# Reading a minibinder's interface, swap by swap

The surface this binder covers is mostly helical, mixing aromatic and aliphatic side chains with serines and a few charges. It belongs to a HEPN AbiU2-like domain-containing protein from Pseudomonadota.

Target sequence: MSRFSQPLTHLIHENLSVIVTFAFSWHPLLLLRGSRFHGEWKYFDRALFKVSEQCAERACLELATFIRLLDDDEKIAEHLRQSDSDSFGQVVKKDRPNEPLYLRDLTNKIIHAQHLKWDFSVPDDPKLVCISRDPERWLRAEIQVVALVAFCGQLIA

The starting minibinder, 65 residues long, meets it with two helices and the loop between them.

Starting sequence: RRRRRIRRLRRYMRMLRRLLRILVSEFRNGSPDGLSRADLMALIFLTMQMIPYFFRELEFAEEEE

The predicted pose of the binder on its target:
Amino acid sequence: MSRFSQPLTHLIHENLSVIVTFAFSWHPLLLLRGSRFHGEWKYFDRALFKVSEQCAERACLELATFIRLLDDDEKIAEHLRQSDSDSFGQVVKKDRPNEPLYLRDLTNKIIHAQHLKWDFSVPDDPKLVCISRDPERWLRAEIQVVALVAFCGQLIA
Amino acid sequence: RRRRRIRRLRRYMRMLRRLLRILVSEFRNGSPDGLSRADLMALIFLTMQMIPYFFRELEFAEEEE
């Protein structure tokens, strides 16, 4: 059995909570910044906004690591493929069609990304964007935060 | 400098406390920006998550002396 079985699922939950809170606060924070953060509050908002993004990015790296360790012990990715589960998003490649993103590859893209970005262009559908270090192999991975919530909720519930 | 960093971190802590009071007030009395109760709760949780972060940063900065 996993040496981290109980702490792994709790650690996954803790990191998911940071990710979800940031991702779904982004639009409300922008509205509040535009209306309330003038002068002193504008300076504070810039500092707070950047730090919370950094915390969310660290939480993404930790989440991916803990999911990977859990999968190594319990073969969750193999089970998901056998049950024809939905993808977590897509991988964008140079001069090729986009490919669906599944659990093991999801964790690889987060851990090995050059850096992480966020795509909030579609309201209520935040995406984590992993930028590739090797653009000849892949350009970016676009991960639906809601898909992460759905998957991680099955582990916890 | 370290003294400037400590002052800046203390300012952020004060601003986080002020922000939390504003968010709670808007939750109870309505948001002039049109934020829903769900939006305000998300911002309250975000603010509450950031307090321990800046507190730890302040403790680290003070301990380097």

Every structure and effect on binding here comes from computation rather than experiment. Each variant is compared with the parent, the best design so far, and all swaps are in the binder.

## 1. Position 33

Is this binder improved by p.Asp33Glu?

It appears not; predicted binding barely changes, so the parent stays. In the loop, Asp33 hydrogen-bonds to target Ser35. The longer glutamate keeps that bond, touches target Leu32 and forms a salt bridge with target Arg36, all without evident benefit.

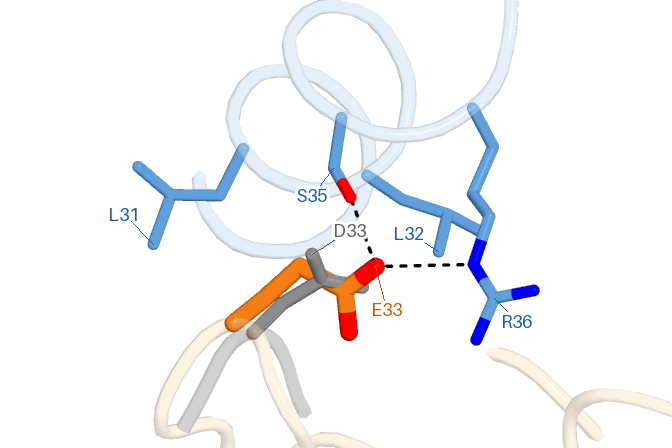
The p.Asp33Glu swap near target Ser35 and Arg36, with the old side chain gray, the new one orange and target residues blue. Here and below, any dashes link polar atoms that lie close in one sampled model; the text counts only contacts that most of the models share.

## 2. Position 53

Is the p.Tyr53Asp variant a poorer binder than the parent?

Yes, it is predicted to be poorer, and is dropped. Tyr53, on the second helix, rests against target Val51 and Cys55. The variant has no reliable bound structure, but a small, charged aspartate probably covers this nonpolar patch badly.

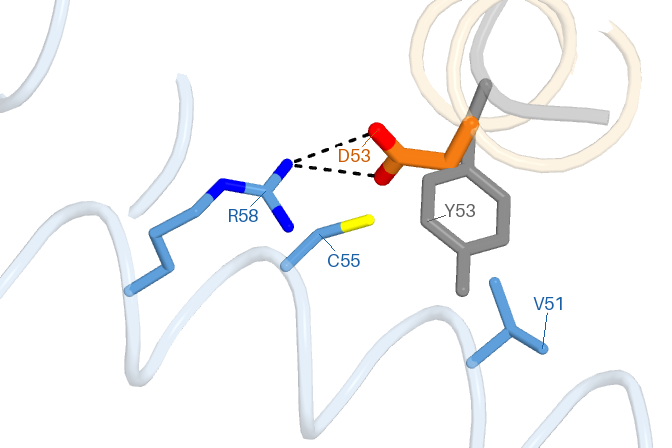
The p.Tyr53Asp swap beside target Val51 and Cys55.

## 3. Positions 19 and 39

If the p.Leu19Ala + p.Asp39Glu variant were made, would it lose grip on the target?

Yes, its grip is expected to loosen, so the parent stays. Leu19, on the first helix, lies against target Trp41 and Phe44, while Asp39, on the second, meets target Pro28. The new contacts are uncertain. Alanine may leave a gap beside the aromatic rings, though either swap could be responsible.

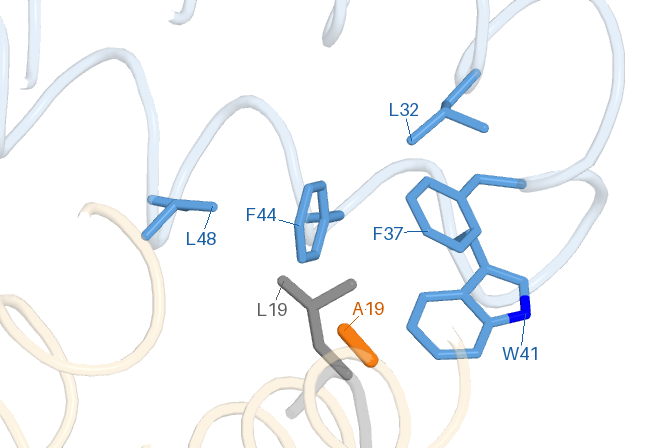
The p.Leu19Ala swap near target Trp41 and Phe44.

## 4. Positions 19, 22, 45 and 50

Might p.Leu19Asp + p.Ile22Leu + p.Phe45Tyr + p.Met50Tyr make this a weaker binder?

Yes, far weaker by prediction, and it is discarded. In the parent, Ile22 touches target Trp41, Phe45 grazes target Thr21, and Met50 nestles among target Leu48, Val51, Ser52 and Cys55. No dependable complex emerges. Burying a charge at 19 and replacing flexible Met50 with a ring are both plausible costs.

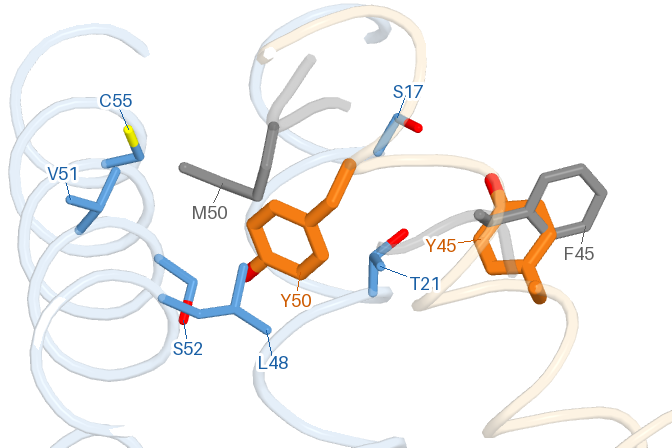
The p.Met50Tyr and p.Phe45Tyr swaps with target Thr21, Leu48, Val51 and Cys55.

## 5. Position 19

Does the p.Leu19Tyr variant bind the target more tightly than the parent?

No; modelled binding is much weaker, and Leu19 stays. This lone swap shows that the position matters, although the variant cannot be placed with confidence. Leucine's size, shape and nonpolar character seem to suit the space by target Trp41 and Phe44 better than a long ring tipped with a hydroxyl.

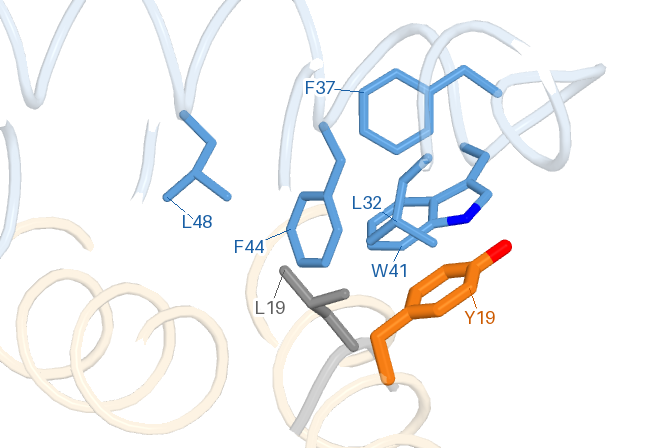
The p.Leu19Tyr swap among target Phe37, Trp41 and Phe44.

## 6. Positions 15, 18, 19 and 54

Is the binder improved by p.Met15Pro + p.Arg18Glu + p.Leu19Val + p.Phe54Ile?

It appears not; predicted binding worsens sharply, and the parent stands. Met15 normally contacts target Glu40 and Phe44, Arg18 pairs with that same glutamate, and Phe54 leans on target Val51. With no trustworthy structure, several explanations remain: proline may disrupt the helix, Glu18 may repel target Glu40, and both other swaps remove nonpolar bulk.

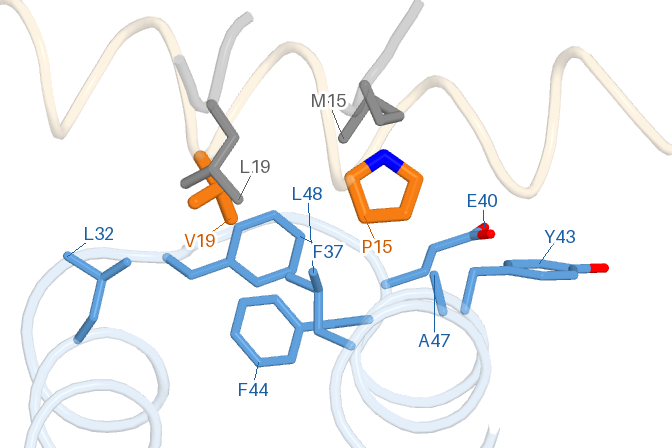
The p.Leu19Val and p.Met15Pro swaps near target Glu40, Phe44 and Leu48.

## 7. Position 26

Is the p.Glu26Asp variant a poorer binder than the parent?

No, it is predicted to be better, and becomes the new parent. Both acids form a salt bridge from the first helix to target Arg36, so that contact does not explain the gain. The shorter side chain may reseat the helix. Arg11 gains contact with target Tyr43, Tyr12 with target Arg46, and Leu19 with target Leu48. Meanwhile, Leu19 and Ile22 leave target Trp41, and Leu16 leaves target Phe44.

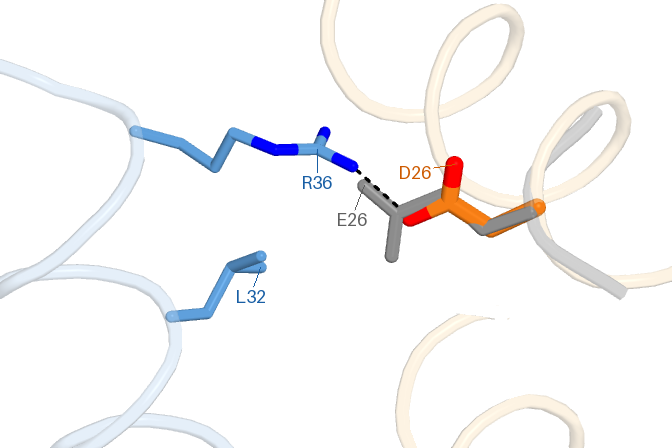
The p.Glu26Asp swap beside target Leu32 and Arg36.

## 8. Positions 8, 33, 42 and 46

Would the p.Arg8Glu + p.Asp33Glu + p.Ala42Ile + p.Leu46His variant lose grip on the target?

No, its grip is expected to tighten, and all four swaps carry forward. Glu8 hydrogen-bonds to target Tyr43, which arginine only brushed. Glu33 keeps this parent's links to target Ser35 and Arg36. On the second helix, Ile42 covers target Phe24 and Ser25, where alanine offered a backbone hydrogen bond. His46 gives up leucine's contact with target Leu29 but reaches target Phe22 and hydrogen-bonds to target Ser25 and Ser52. This variant cannot tell us which swap deserves the credit.

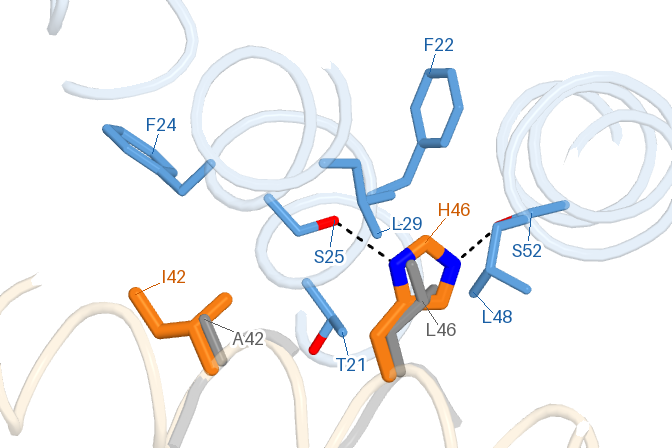
The p.Leu46His and p.Ala42Ile swaps with target Phe24, Ser25 and Ser52.

## 9. Positions 18, 19, 22 and 33

Does p.Arg18Lys + p.Leu19Phe + p.Ile22Val + p.Glu33Gly make this a weaker binder?

Yes, it is computed to be weaker, so the parent remains. Phe19 adds target Leu29 and Leu32 to leucine's contacts, but touching more need not mean fitting better. Gly33 loses the bonds to target Ser35 and Arg36, another possible cost. Val22 still meets target Phe37, and neither residue at 18 holds a steady contact here.

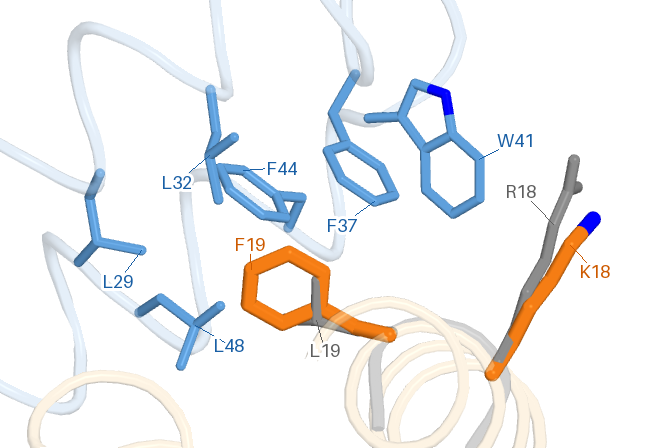
The p.Leu19Phe and p.Arg18Lys swaps near target Leu32, Phe37 and Phe44.

## 10. Positions 8, 26, 35 and 54

Does the p.Glu8Arg + p.Asp26Leu + p.Leu35Met + p.Phe54Tyr variant bind more tightly than the parent?

No; predicted binding is far weaker, and it is set aside. Arg8 lets go of target Tyr43, and uncharged Leu26 cannot pair with target Arg36. In the loop, Met35 extends from target Pro28 to Leu31 and Leu32, while Tyr54 adds a hydrogen bond to the backbone of target Ala47. The lost polar contacts may outweigh these additions.

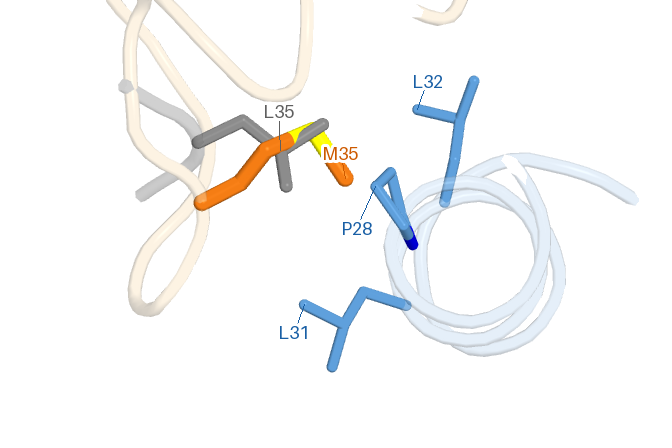
The p.Leu35Met swap against target Pro28, Leu31 and Leu32.

## 11. Position 46

Is the binder improved by p.His46Leu?

It appears not; modelled binding is about the same, so His46 stays. Leucine forfeits the hydrogen bonds to target Ser25 and Ser52 but packs against target Thr21, Leu29 and Leu48. This mixed site seems to accept either chemistry, suggesting that histidine was not the main source of variant 8's gain.

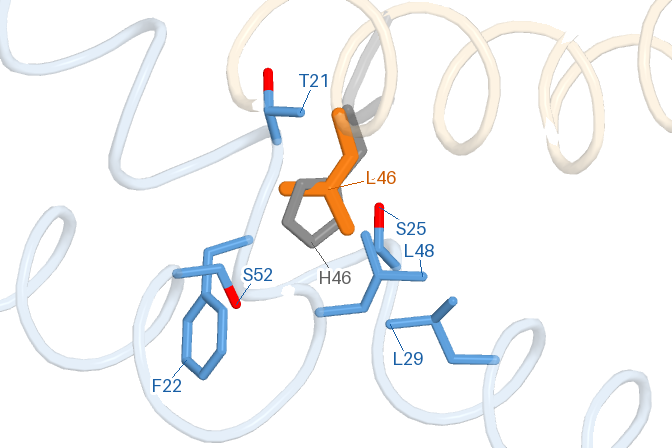
The p.His46Leu swap among target Thr21, Ser25, Leu48 and Ser52.

## 12. Positions 1 and 12

Is the p.Arg1Gly + p.Tyr12Ile variant a poorer binder than the parent?

No, it is predicted to be better, and takes over as parent. Position 1 has no lasting target contact either way. Ile12 keeps tyrosine's contacts with target Tyr43 and Arg46 but loses target Ala47. Elsewhere, Leu16 reaches target Leu48, and Glu8 loses its hydrogen bond. A compact residue at 12 may let the helix settle better, though neither swap is tested alone.

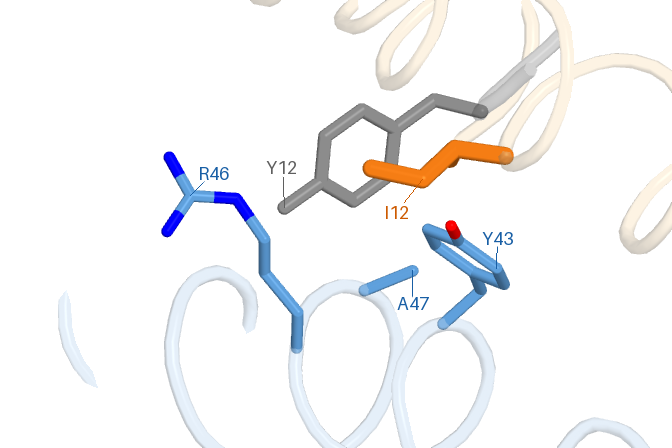
The p.Tyr12Ile swap beside target Tyr43, Arg46 and Ala47.

## 13. Positions 16, 18, 19 and 50

If the p.Leu16Ile + p.Arg18Gln + p.Leu19Tyr + p.Met50Leu variant were made, would it lose grip?

Yes, its computed grip loosens greatly, and the parent is kept. In this parent, Arg18 pairs with target Glu40 and hydrogen-bonds to the backbone of target Arg36; glutamine does neither. Gln18 and Tyr19 meet target Trp41, while Ile16 and Tyr19 lose target Leu48, which Leu50 picks up. Tyr19 is a likely contributor, given its effect alone in variant 5.

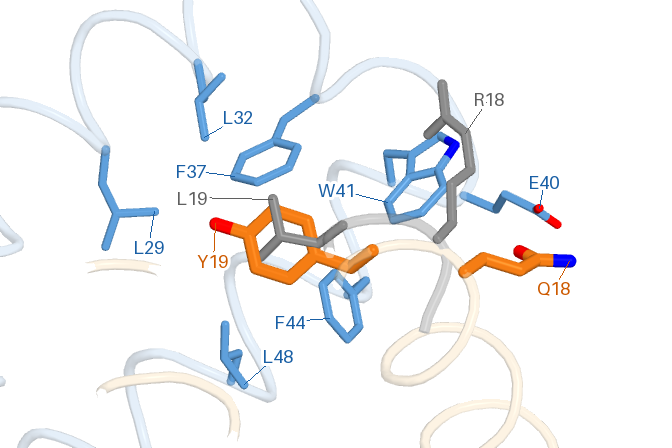
The p.Leu19Tyr and p.Arg18Gln swaps near target Phe37, Glu40 and Trp41.

## 14. Positions 49 and 54

Might p.Gln49Thr + p.Phe54Ile make this a weaker binder?

Yes, weaker by prediction, so neither swap is kept. On the second helix, Gln49 hydrogen-bonds to target Ser17 and touches target Thr21, while Phe54 covers target Ala47 and Val51. Both replacements lose steady contact, probably for lack of reach. His46 also loses its hydrogen bonds.

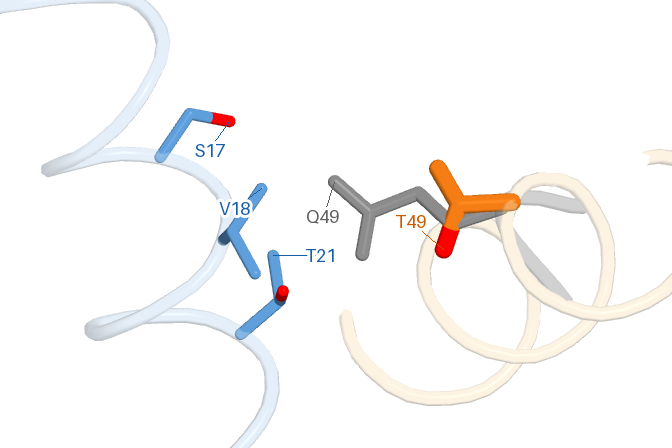
The p.Gln49Thr swap near target Ser17 and Thr21.

## 15. Position 35

Does the p.Leu35Tyr variant bind more tightly than the parent?

No; it is expected to bind more weakly, and Leu35 stays. Tyrosine keeps leucine's contacts with target Pro28 and Leu32, hydrogen-bonds to their backbones and reaches target Leu31. Yet Ile12, Arg18 and Leu19 each lose a contact, suggesting that the larger loop residue nudges the first helix out of place.

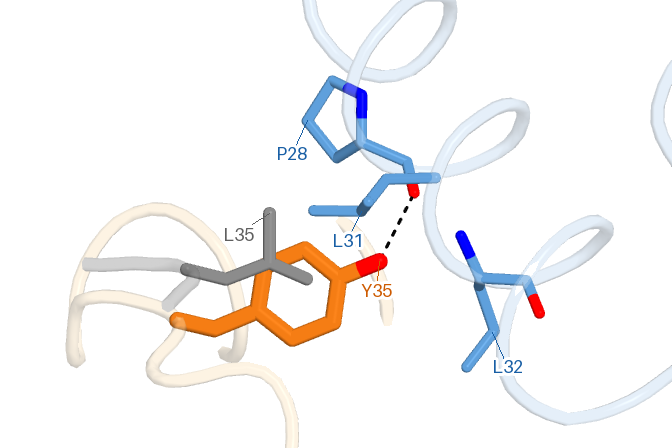
The p.Leu35Tyr swap against target Pro28, Leu31 and Leu32.

## 16. Position 11

Is the binder improved by p.Arg11Ala?

It appears not; predicted binding is essentially unchanged, and the parent stays. Alanine still touches target Tyr43 but cannot hydrogen-bond to it as arginine does. That bond seems dispensable, perhaps because water can substitute for it.

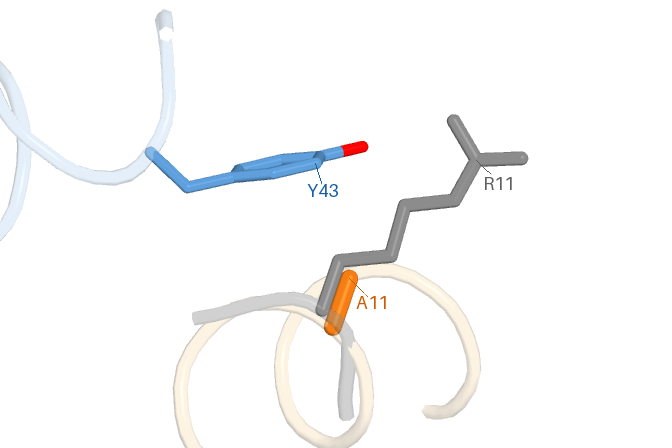
The p.Arg11Ala swap beside target Tyr43.

## 17. Positions 16, 18, 19 and 43

Is the p.Leu16Val + p.Arg18Leu + p.Leu19Tyr + p.Leu43Arg variant a poorer binder than the parent?

Yes, it is predicted to be far poorer, and is dropped. Its placement is unreliable, but Val16 may fall short of target Leu48, Leu18 cannot form a salt bridge, and Tyr19 returns. Arg43 also brings a charge to where leucine, on the second helix, sits in a largely nonpolar site lined by target Ser25, Pro28, Leu29 and Leu32.

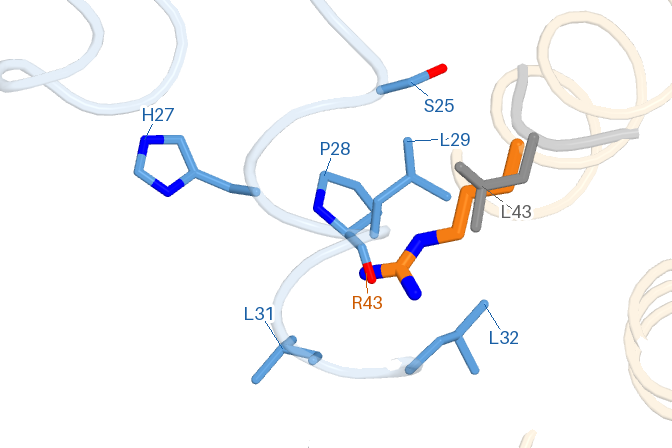
The p.Leu43Arg swap, laid onto the earlier design's pose, near target Pro28, Leu29 and Leu32.

## What this target wants

The best design is variant 12, with a confidently modelled interface and far better predicted binding than the start. It carries p.Arg1Gly + p.Arg8Glu + p.Tyr12Ile + p.Glu26Asp + p.Asp33Glu + p.Ala42Ile + p.Leu46His.

Final sequence: GRRRRIRELRRIMRMLRRLLRILVSDFRNGSPEGLSRADLMILIFHTMQMIPYFFRELEFAEEEE

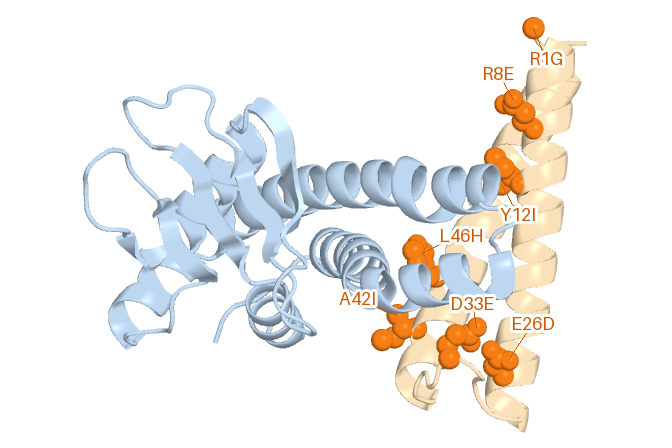
The final complex, with the target pale blue, the binder pale orange and side chains that differ from the start as orange spheres.

On the first helix, the predictions favor Leu19 against target Phe37, Phe44 and Leu48, and Asp26 facing target Arg36. In the loop, they prefer leucine to tyrosine at 35. On the second helix, they favor Tyr53 over aspartate against target Val51 and Cys55.

Evidence from combined swaps is less certain. It supports nonpolar side chains at binder positions 12, 15, 16, 42, 43, 50 and 54, with Arg18 reaching target Glu40, an acid at 33 by target Ser35 and Arg36, and Gln49 reaching target Ser17. Position 46 accepts histidine or leucine, and position 11 arginine or alanine.

The predictions argue against replacing Leu19, putting charges on nonpolar patches, removing the acids around target Arg36, or adding bulk merely to gain contacts.